# Fitting an antibody to an acidic face of acyl carrier protein

A surface crowded with carboxylates is hard to cover, because each one that loses its water needs a new polar partner. This face of an acyl carrier protein from Bacillaceae mixes helical glutamates, including E40, E44, E46 and E47, with hydrophobic side chains and polar loops. A binder must accommodate them all at close range.

Target sequence: MEINNECFIKILKQFVKQDIEDNWETNLGDLGIDSMASIEVLLEIEENYNISFPDELLTADTFSSAKSLWESLELLLVNEGSENEGIV

Starting antibody Fv: VH: EVHLVESGGALVKPGGSLKLSCAASGFTIGLNQMSWVRQTPDKRLEWVATISPGVDLTYYPDSVKGQFTISRDNAKNTLYLQMSSLKSEDTAMYYCSIKENSEMKYWGQGTSVTVSS VL: DVLMTQTPLSLPVSLGDQASISCKSSQSLLRTLGYYILEWYLQKPGQSPKLLVYKGSRLASGVPDRFSGSGSGTDFTLKISRVEAEDLGTYYCFQKFNKRRAFGGGTKLEIK

The two are predicted to dock like this:
Amino acid sequence: MEINNECFIKILKQFVKQDIEDNWETNLGDLGIDSMASIEVLLEIEENYNISFPDELLTADTFSSAKSLWESLELLLVNEGSENEGIV
Amino acid sequence: EVHLVESGGALVKPGGSLKLSCAASGFTIGLNQMSWVRQTPDKRLEWVATISPGVDLTYYPDSVKGQFTISRDNAKNTLYLQMSSLKSEDTAMYYCSIKENSEMKYWGQGTSVTVSS
Amino acid sequence: DVLMTQTPLSLPVSLGDQASISCKSSQSLLRTLGYYILEWYLQKPGQSPKLLVYKGSRLASGVPDRFSGSGSGTDFTLKISRVEAEDLGTYYCFQKFNKRRAFGGGTKLEIK
């Protein structure tokens, strides 16, 4: 299942001045996202996407780049889709 | 400027069906979380449906699960609520809402649904 | 499901009074990262609800600082330091938990 990432990019643009698409694999710390900003990014993602990151995904690797963070979010959204099936 | 206009509210008999619409302007609905919330005659607010941005994940309370379906048409920038098997308890003012971000949320003015014999 | 109990149901005040509205949840609303999944809304007569407070204590854009939200665990409070005429209406707390959402029963802030 392909999931549109435009909302995710919109969220990151609130915290990063550089172009997100041009910096997809750039370390988020190098783009100015410190530990406090990482928490705020997570909160915005969880609020906007109506999901919760499990503790095992709250790692430095997950938050290392926009790519890593998106791939973790995408996985959560795919798993959520499997659990949401059956509503008619 | 975000503007939401609900429509499609009507008087319907118990067991009937109704489809509500929420036309959005000033925002692209596919990039935002959107919800339906109803206000019953006693002024209580009840959440009834949410749809996620970028993917059609949907959420409902047990009270309307299997009865209501939230959907959107991105080309028309319009949110829908399909209601079936309506009961008198479903009588309410129905609002759509959009979440721009955690600190800014918008609601429409509502559309009235009355379920009565 | 999480049950939200809001008190009082009606709160008569004089302009300039302090006001305090309580919201209690049947389960803790604290997330692992220390934020609360609680919001406060104001609905003025003839209008749709508007967001005042999010994440338990943060003011929404354009909300004056005479409003404050506080709380811990299951107990939350909205305070208005000096009530103005534009503050009159019905206040609702709102939470989302485990992909579910619930409003409190409402508190009508009205003139004595």

Numbering runs sequentially along each chain, without an antibody numbering scheme. Residues marked heavy or light are the antibody's, and the rest are the target's. All structures and changes in binding here are computed predictions, not observations. Each round mutates the best design so far, the incumbent, and is compared with it.

## Round 1: heavy S102G

Heavy S102G, in CDR-H3, ranks worse. The serine hydrogen-bonds to target E44, a bond that glycine can make only through its backbone. The pose shifts, and heavy P53 and V55 lose touch with target Y49 and I3. Glycine may leave the loop too flexible, and the starting design stays.

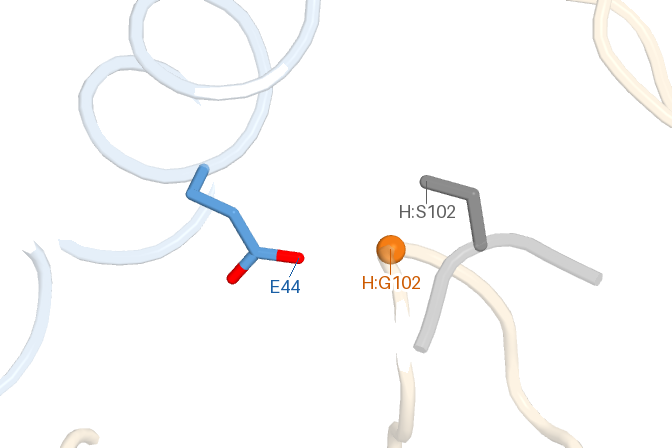
Heavy S102G beside target E44, with the old binder laid onto the new pose, the old side chain gray, the new orange and target residues blue. In every panel, a dashed line is a polar contact in that particular model; some don't hold up in repeat predictions, and the text doesn't count them.

## Round 2: heavy G30Y

With heavy G30Y, in CDR-H1, the modelled interface improves. Glycine has no lasting contact, whereas the tyrosine rests against target N4. A broad ring probably covers loop surface that was out of reach. This design becomes the incumbent.

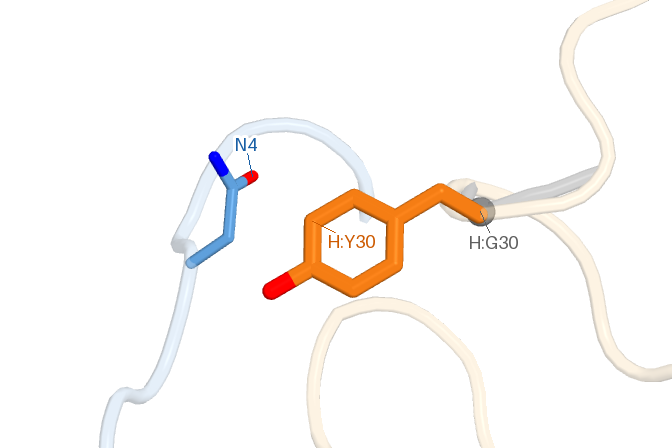
Heavy G30Y beside target N4.

## Round 3: light K55I

Light K55I, in CDR-L2, comes out behind in the prediction and is dropped. The lysine forms salt bridges with target E40 and E44, while isoleucine lies against L43. The hydrophobic contact seems poor compensation for leaving those carboxylates without this partner.

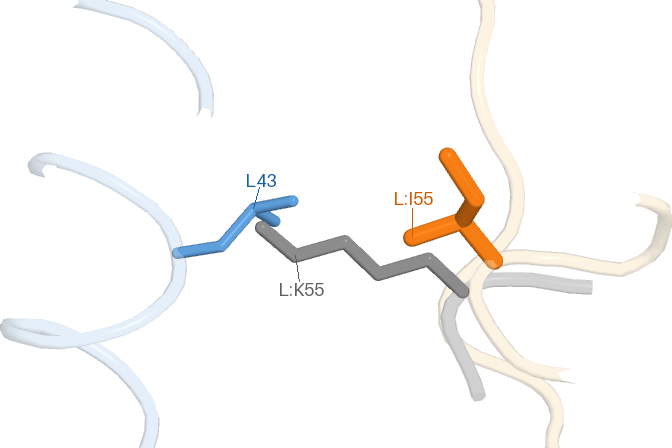
Light K55I near target L43, with the old binder laid onto the new pose.

## Round 4: heavy Y30D, V55I and T58V, light R58I

Heavy Y30D, V55I and T58V with light R58I rank worse, so the incumbent stands. In CDR-H2, heavy I55 keeps target I3 and trades M1 for I87, while heavy V58 retains the backbone bond to N84 and adds contact with G86. Heavy D30 gives up target N4, and light I58, in CDR-L2, gives up a salt bridge to E40. Either loss could contribute, but neither is isolated.

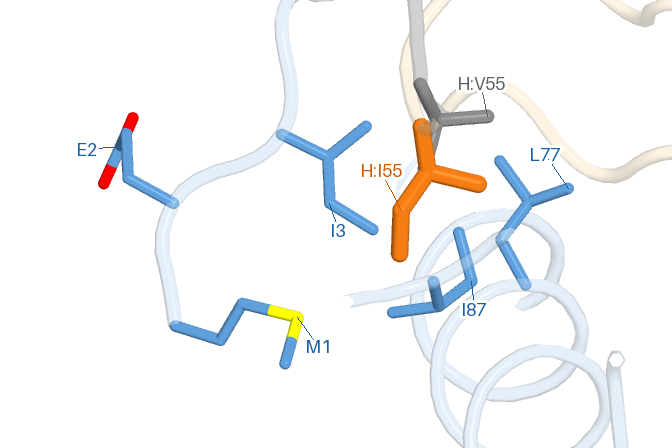
Heavy V55I among target M1, I3, L77 and I87.

## Round 5: heavy E100D

Heavy E100D, in CDR-H3, leaves the ranking about the same and is not kept. The glutamate only grazes target K10 and N48, while the shorter aspartate forms a salt bridge with K10. The cost of removing water from both charges may cancel their attraction.

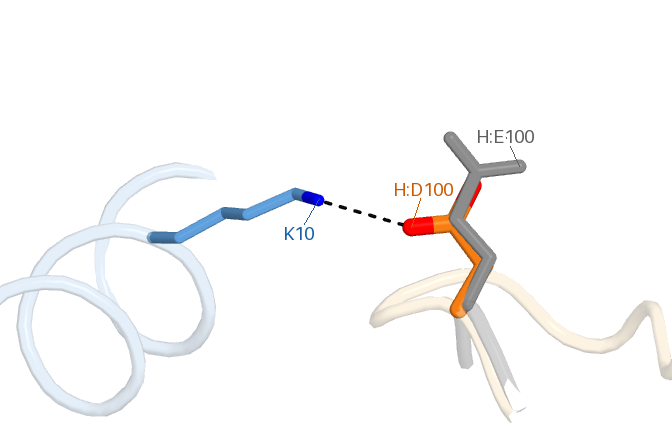
Heavy E100D beside target K10.

## Round 6: heavy E100W

Heavy E100W also finishes level with the incumbent, which stays. Tryptophan replaces the glutamate's glancing contacts by leaning against target K10 and bonding to it through the backbone. Since a small acid and a large aromatic fare alike, this position appears tolerant.

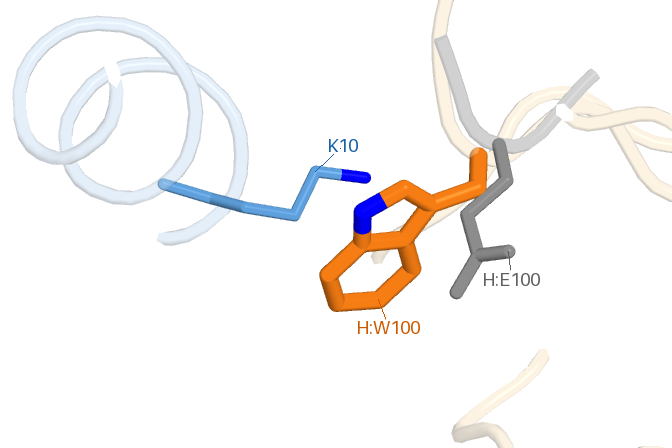
Heavy E100W beside target K10.

## Round 7: heavy G54L, E100F and S102T, light K99L

Combining heavy G54L, E100F and S102T with light K99L ranks far worse, and the set is discarded. The complex cannot be modelled with confidence, so the new contacts are unknown. In the incumbent, heavy G54 in CDR-H2 bonds backbone to backbone with target N4, heavy S102 bonds to E44, and light K99 in CDR-L3 pairs with E80. Leucine cannot supply that charge, but no single mutation can be blamed.

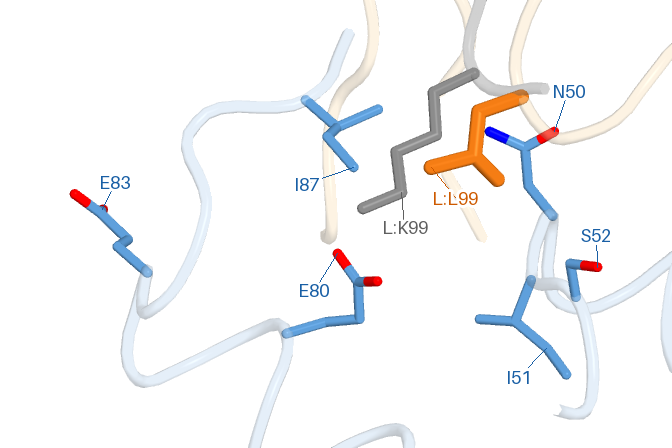
Light K99L with target N50, I51, S52 and E80.

## Round 8: heavy Y59G

The modelled interface deteriorates sharply with heavy Y59G, in CDR-H2. Tyrosine lies against target N50 and E80 and hydrogen-bonds to E80, whereas glycine holds nothing steadily. Heavy G54, V55 and L57 also lose contacts with target N4, M1 and L77, suggesting that the ring helps seat the whole loop. The tyrosine is retained.

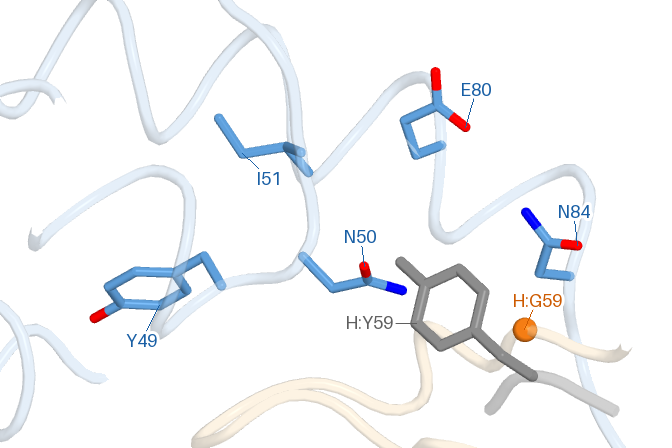
Heavy Y59G near target Y49, N50 and E80.

## Round 9: heavy Y30L, K99T and S102Y, light Y35M

Heavy Y30L, K99T and S102Y with light Y35M come out far behind in the prediction and are rejected. Heavy L30 still meets target N4, and light M35, in CDR-L1, still meets L43. In CDR-H3, heavy Y102 exchanges the serine's bond to target E44 for one to the L43 backbone and lies across E44 and E47. Heavy T99 loses the lysine's salt bridge to target E47 and its contact with N48, and light K55 lets go of E44. Weaker charge pairing is a plausible cause, though the mutations cannot be separated.

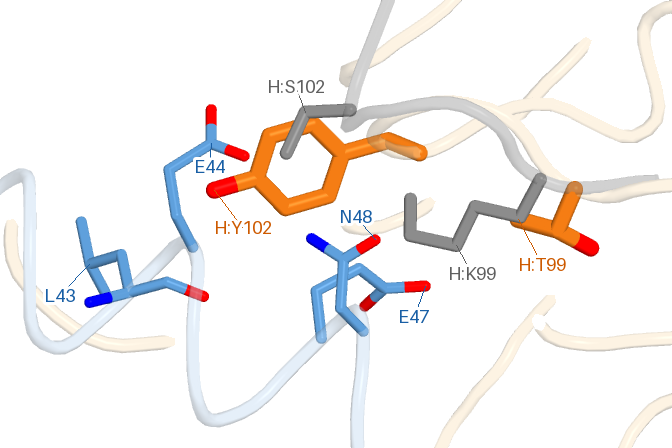
Heavy S102Y and K99T near target L43, E44, E47 and N48.

## Round 10: light T32R

Light T32R, in CDR-L1, ranks better and gives a new incumbent. Threonine merely brushes target D55. Arginine extends along L42 and L43, forms a salt bridge with E46 and hydrogen-bonds to the F53 backbone. Its aliphatic stem and charged tip probably suit this spot because leucines and a carboxylate lie side by side.

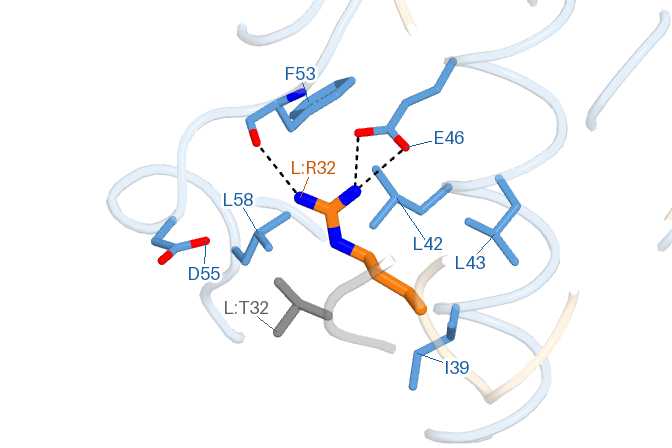
Light T32R among target L42, L43, E46, F53 and D55, with the old binder laid onto the new pose.

## Round 11: heavy G54Y

Heavy G54Y ranks far worse, and the glycine stays. Tyrosine contacts target N4 and E6 and hydrogen-bonds to E6, but the backbone bond to N4 disappears. Heavy Y30 also loses target N4, and heavy L57 loses L77. This part of CDR-H2 may need glycine's small size or backbone freedom to approach closely.

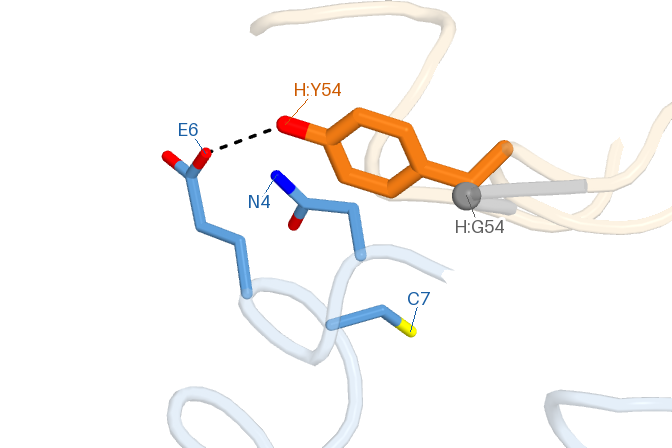
Heavy G54Y near target N4, E6 and C7.

## Round 12: heavy L31V

Heavy L31V, in CDR-H1, comes out ahead in the prediction and is carried forward. Leucine and valine both rest against target E6. Elsewhere, heavy S52 loses a bond to the target Y49 backbone, and light K55 loses its salt bridge to E40. The contacts do not explain the gain.

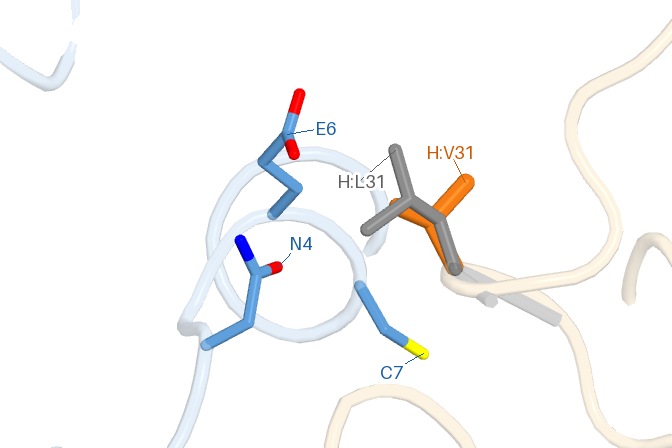
Heavy L31V near target N4, E6 and C7.

## Round 13: heavy S52N, E100D and S102P, light N98P

The modelled interface improves with heavy S52N, E100D and S102P plus light N98P, and all pass into the incumbent. In CDR-H2, heavy S52 hardly reaches target Y49, whereas asparagine lies against it and hydrogen-bonds to its backbone and to N50. Heavy D100 adds a salt bridge to target K10, and heavy P102 rests against E44 in place of the serine's hydrogen bond. Light position 98, in CDR-L3, has no stable contact before or after.

The amide suits a polar loop, and the prolines may stiffen their own loops, but the credit remains shared. Heavy E100D alone made no clear difference in round 5.

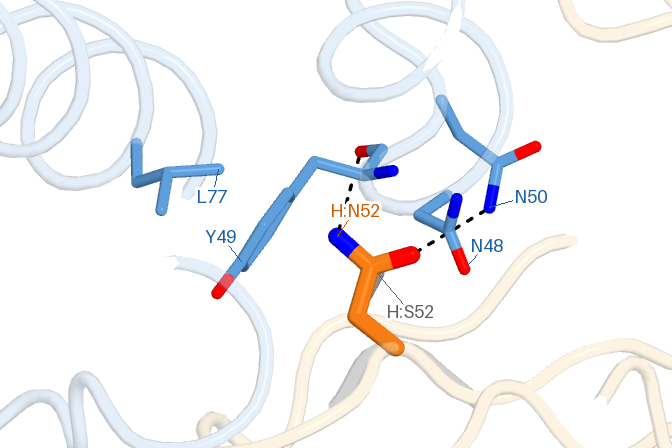
Heavy S52N among target N48, Y49, N50 and L77.

## Round 14: heavy T50N, G54S and L57I, light K96V

Heavy T50N, G54S and L57I with light K96V rank worse and are set aside. In CDR-H2, heavy position 50 stays at the fringe of target N50, and heavy I57 adds G81 and N84 to the leucine's contacts with L77 and E80. Heavy S54 bonds to target N4, while heavy Y30 moves from N4 to E6. Light V96, in CDR-L3, forfeits a salt bridge to target E47, although heavy K105 gains one. The rearrangement around N4 or the lost lysine may outweigh the additions.

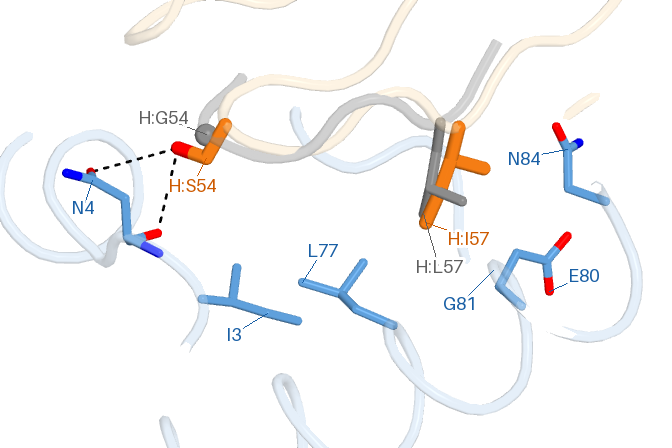
Heavy L57I and G54S near target N4, L77, E80, G81 and N84.

## Round 15: heavy T58V and Y59L, light R32P and R58S

With heavy T58V and Y59L and light R32P and R58S, the modelled interface deteriorates greatly, so the incumbent holds. Heavy L59 still touches target N50, but heavy V58 loses the backbone bond to N84. Light P32 surrenders the arginine's hold on target L42, E46 and F53, and light S58 abandons E40. Removing arginines from an acidic face is probably costly, consistent with round 10, though their share is unknown.

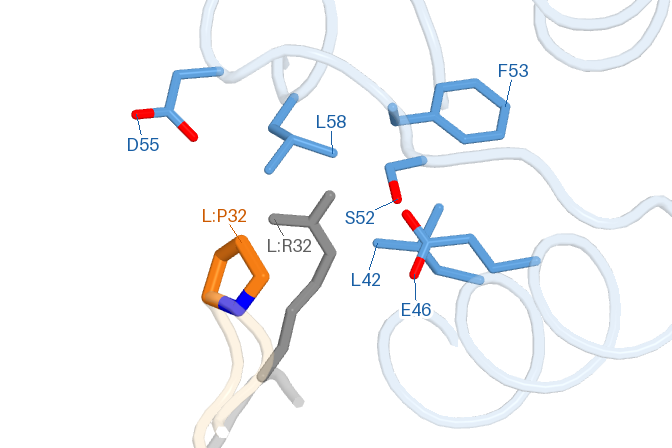
Light R32P near target L42, E46, F53 and D55.

## Round 16: heavy G54N, V55L and P102S, light Y35T

Heavy G54N, V55L and P102S with light Y35T fall far behind in the prediction and are not adopted. Heavy N54 bonds to target N4, and heavy Y30 again moves to E6. Heavy L55 reaches target L77 as well as I3, and heavy S102 restores the hydrogen bond to E44. Light T35 scarcely reaches target L43, where tyrosine covers I39 and L43 and bonds to E40. The missing ring and the replaced glycine are both plausible causes.

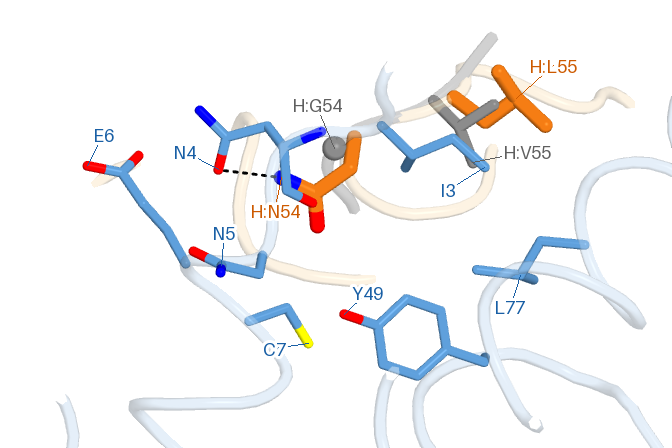
Heavy G54N and V55L near target I3, N4, E6 and L77.

## The resulting design

The round 13 design is the best overall. It carries heavy G30Y, L31V, S52N, E100D and S102P with light T32R and N98P, ranks far better than the start, and has a confidently predicted interface.

Final sequence: VH: EVHLVESGGALVKPGGSLKLSCAASGFTIYVNQMSWVRQTPDKRLEWVATINPGVDLTYYPDSVKGQFTISRDNAKNTLYLQMSSLKSEDTAMYYCSIKDNPEMKYWGQGTSVTVSS VL: DVLMTQTPLSLPVSLGDQASISCKSSQSLLRRLGYYILEWYLQKPGQSPKLLVYKGSRLASGVPDRFSGSGSGTDFTLKISRVEAEDLGTYYCFQKFPKRRAFGGGTKLEIK

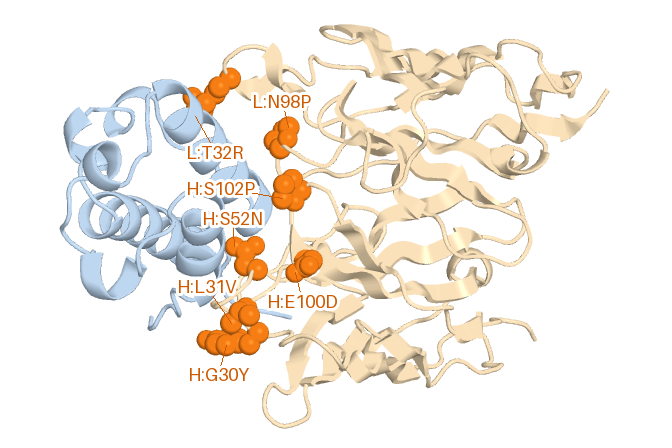
The final complex, with the target pale blue, the binder pale orange and side chains that differ from the start as orange spheres.

## What this target wants

The predictions favor long, positive side chains facing the acidic helix. Single mutations support light R32 at target E46 and light K55 at E44. Light R31, R58 and K96 and heavy K99 complete this pairing, and light K99 meets target E80, although none is tested alone.

Around the target's loops, the predictions favor tyrosine at heavy 30 against N4 and at heavy 59 against N50, with glycine at heavy 54. Valine is preferred to leucine at heavy 31, and heavy 100 is permissive. Heavy N52, the added prolines and light Y35 have support only from combined mutations.

The changes to avoid are trading a paired positive charge for a hydrophobic contact, placing glycine at heavy 59 or 102, and enlarging heavy 54. Every design that replaces heavy G54 ranks worse, even when the new side chain makes hydrogen bonds, so an added contact must be weighed against what its neighbors lose.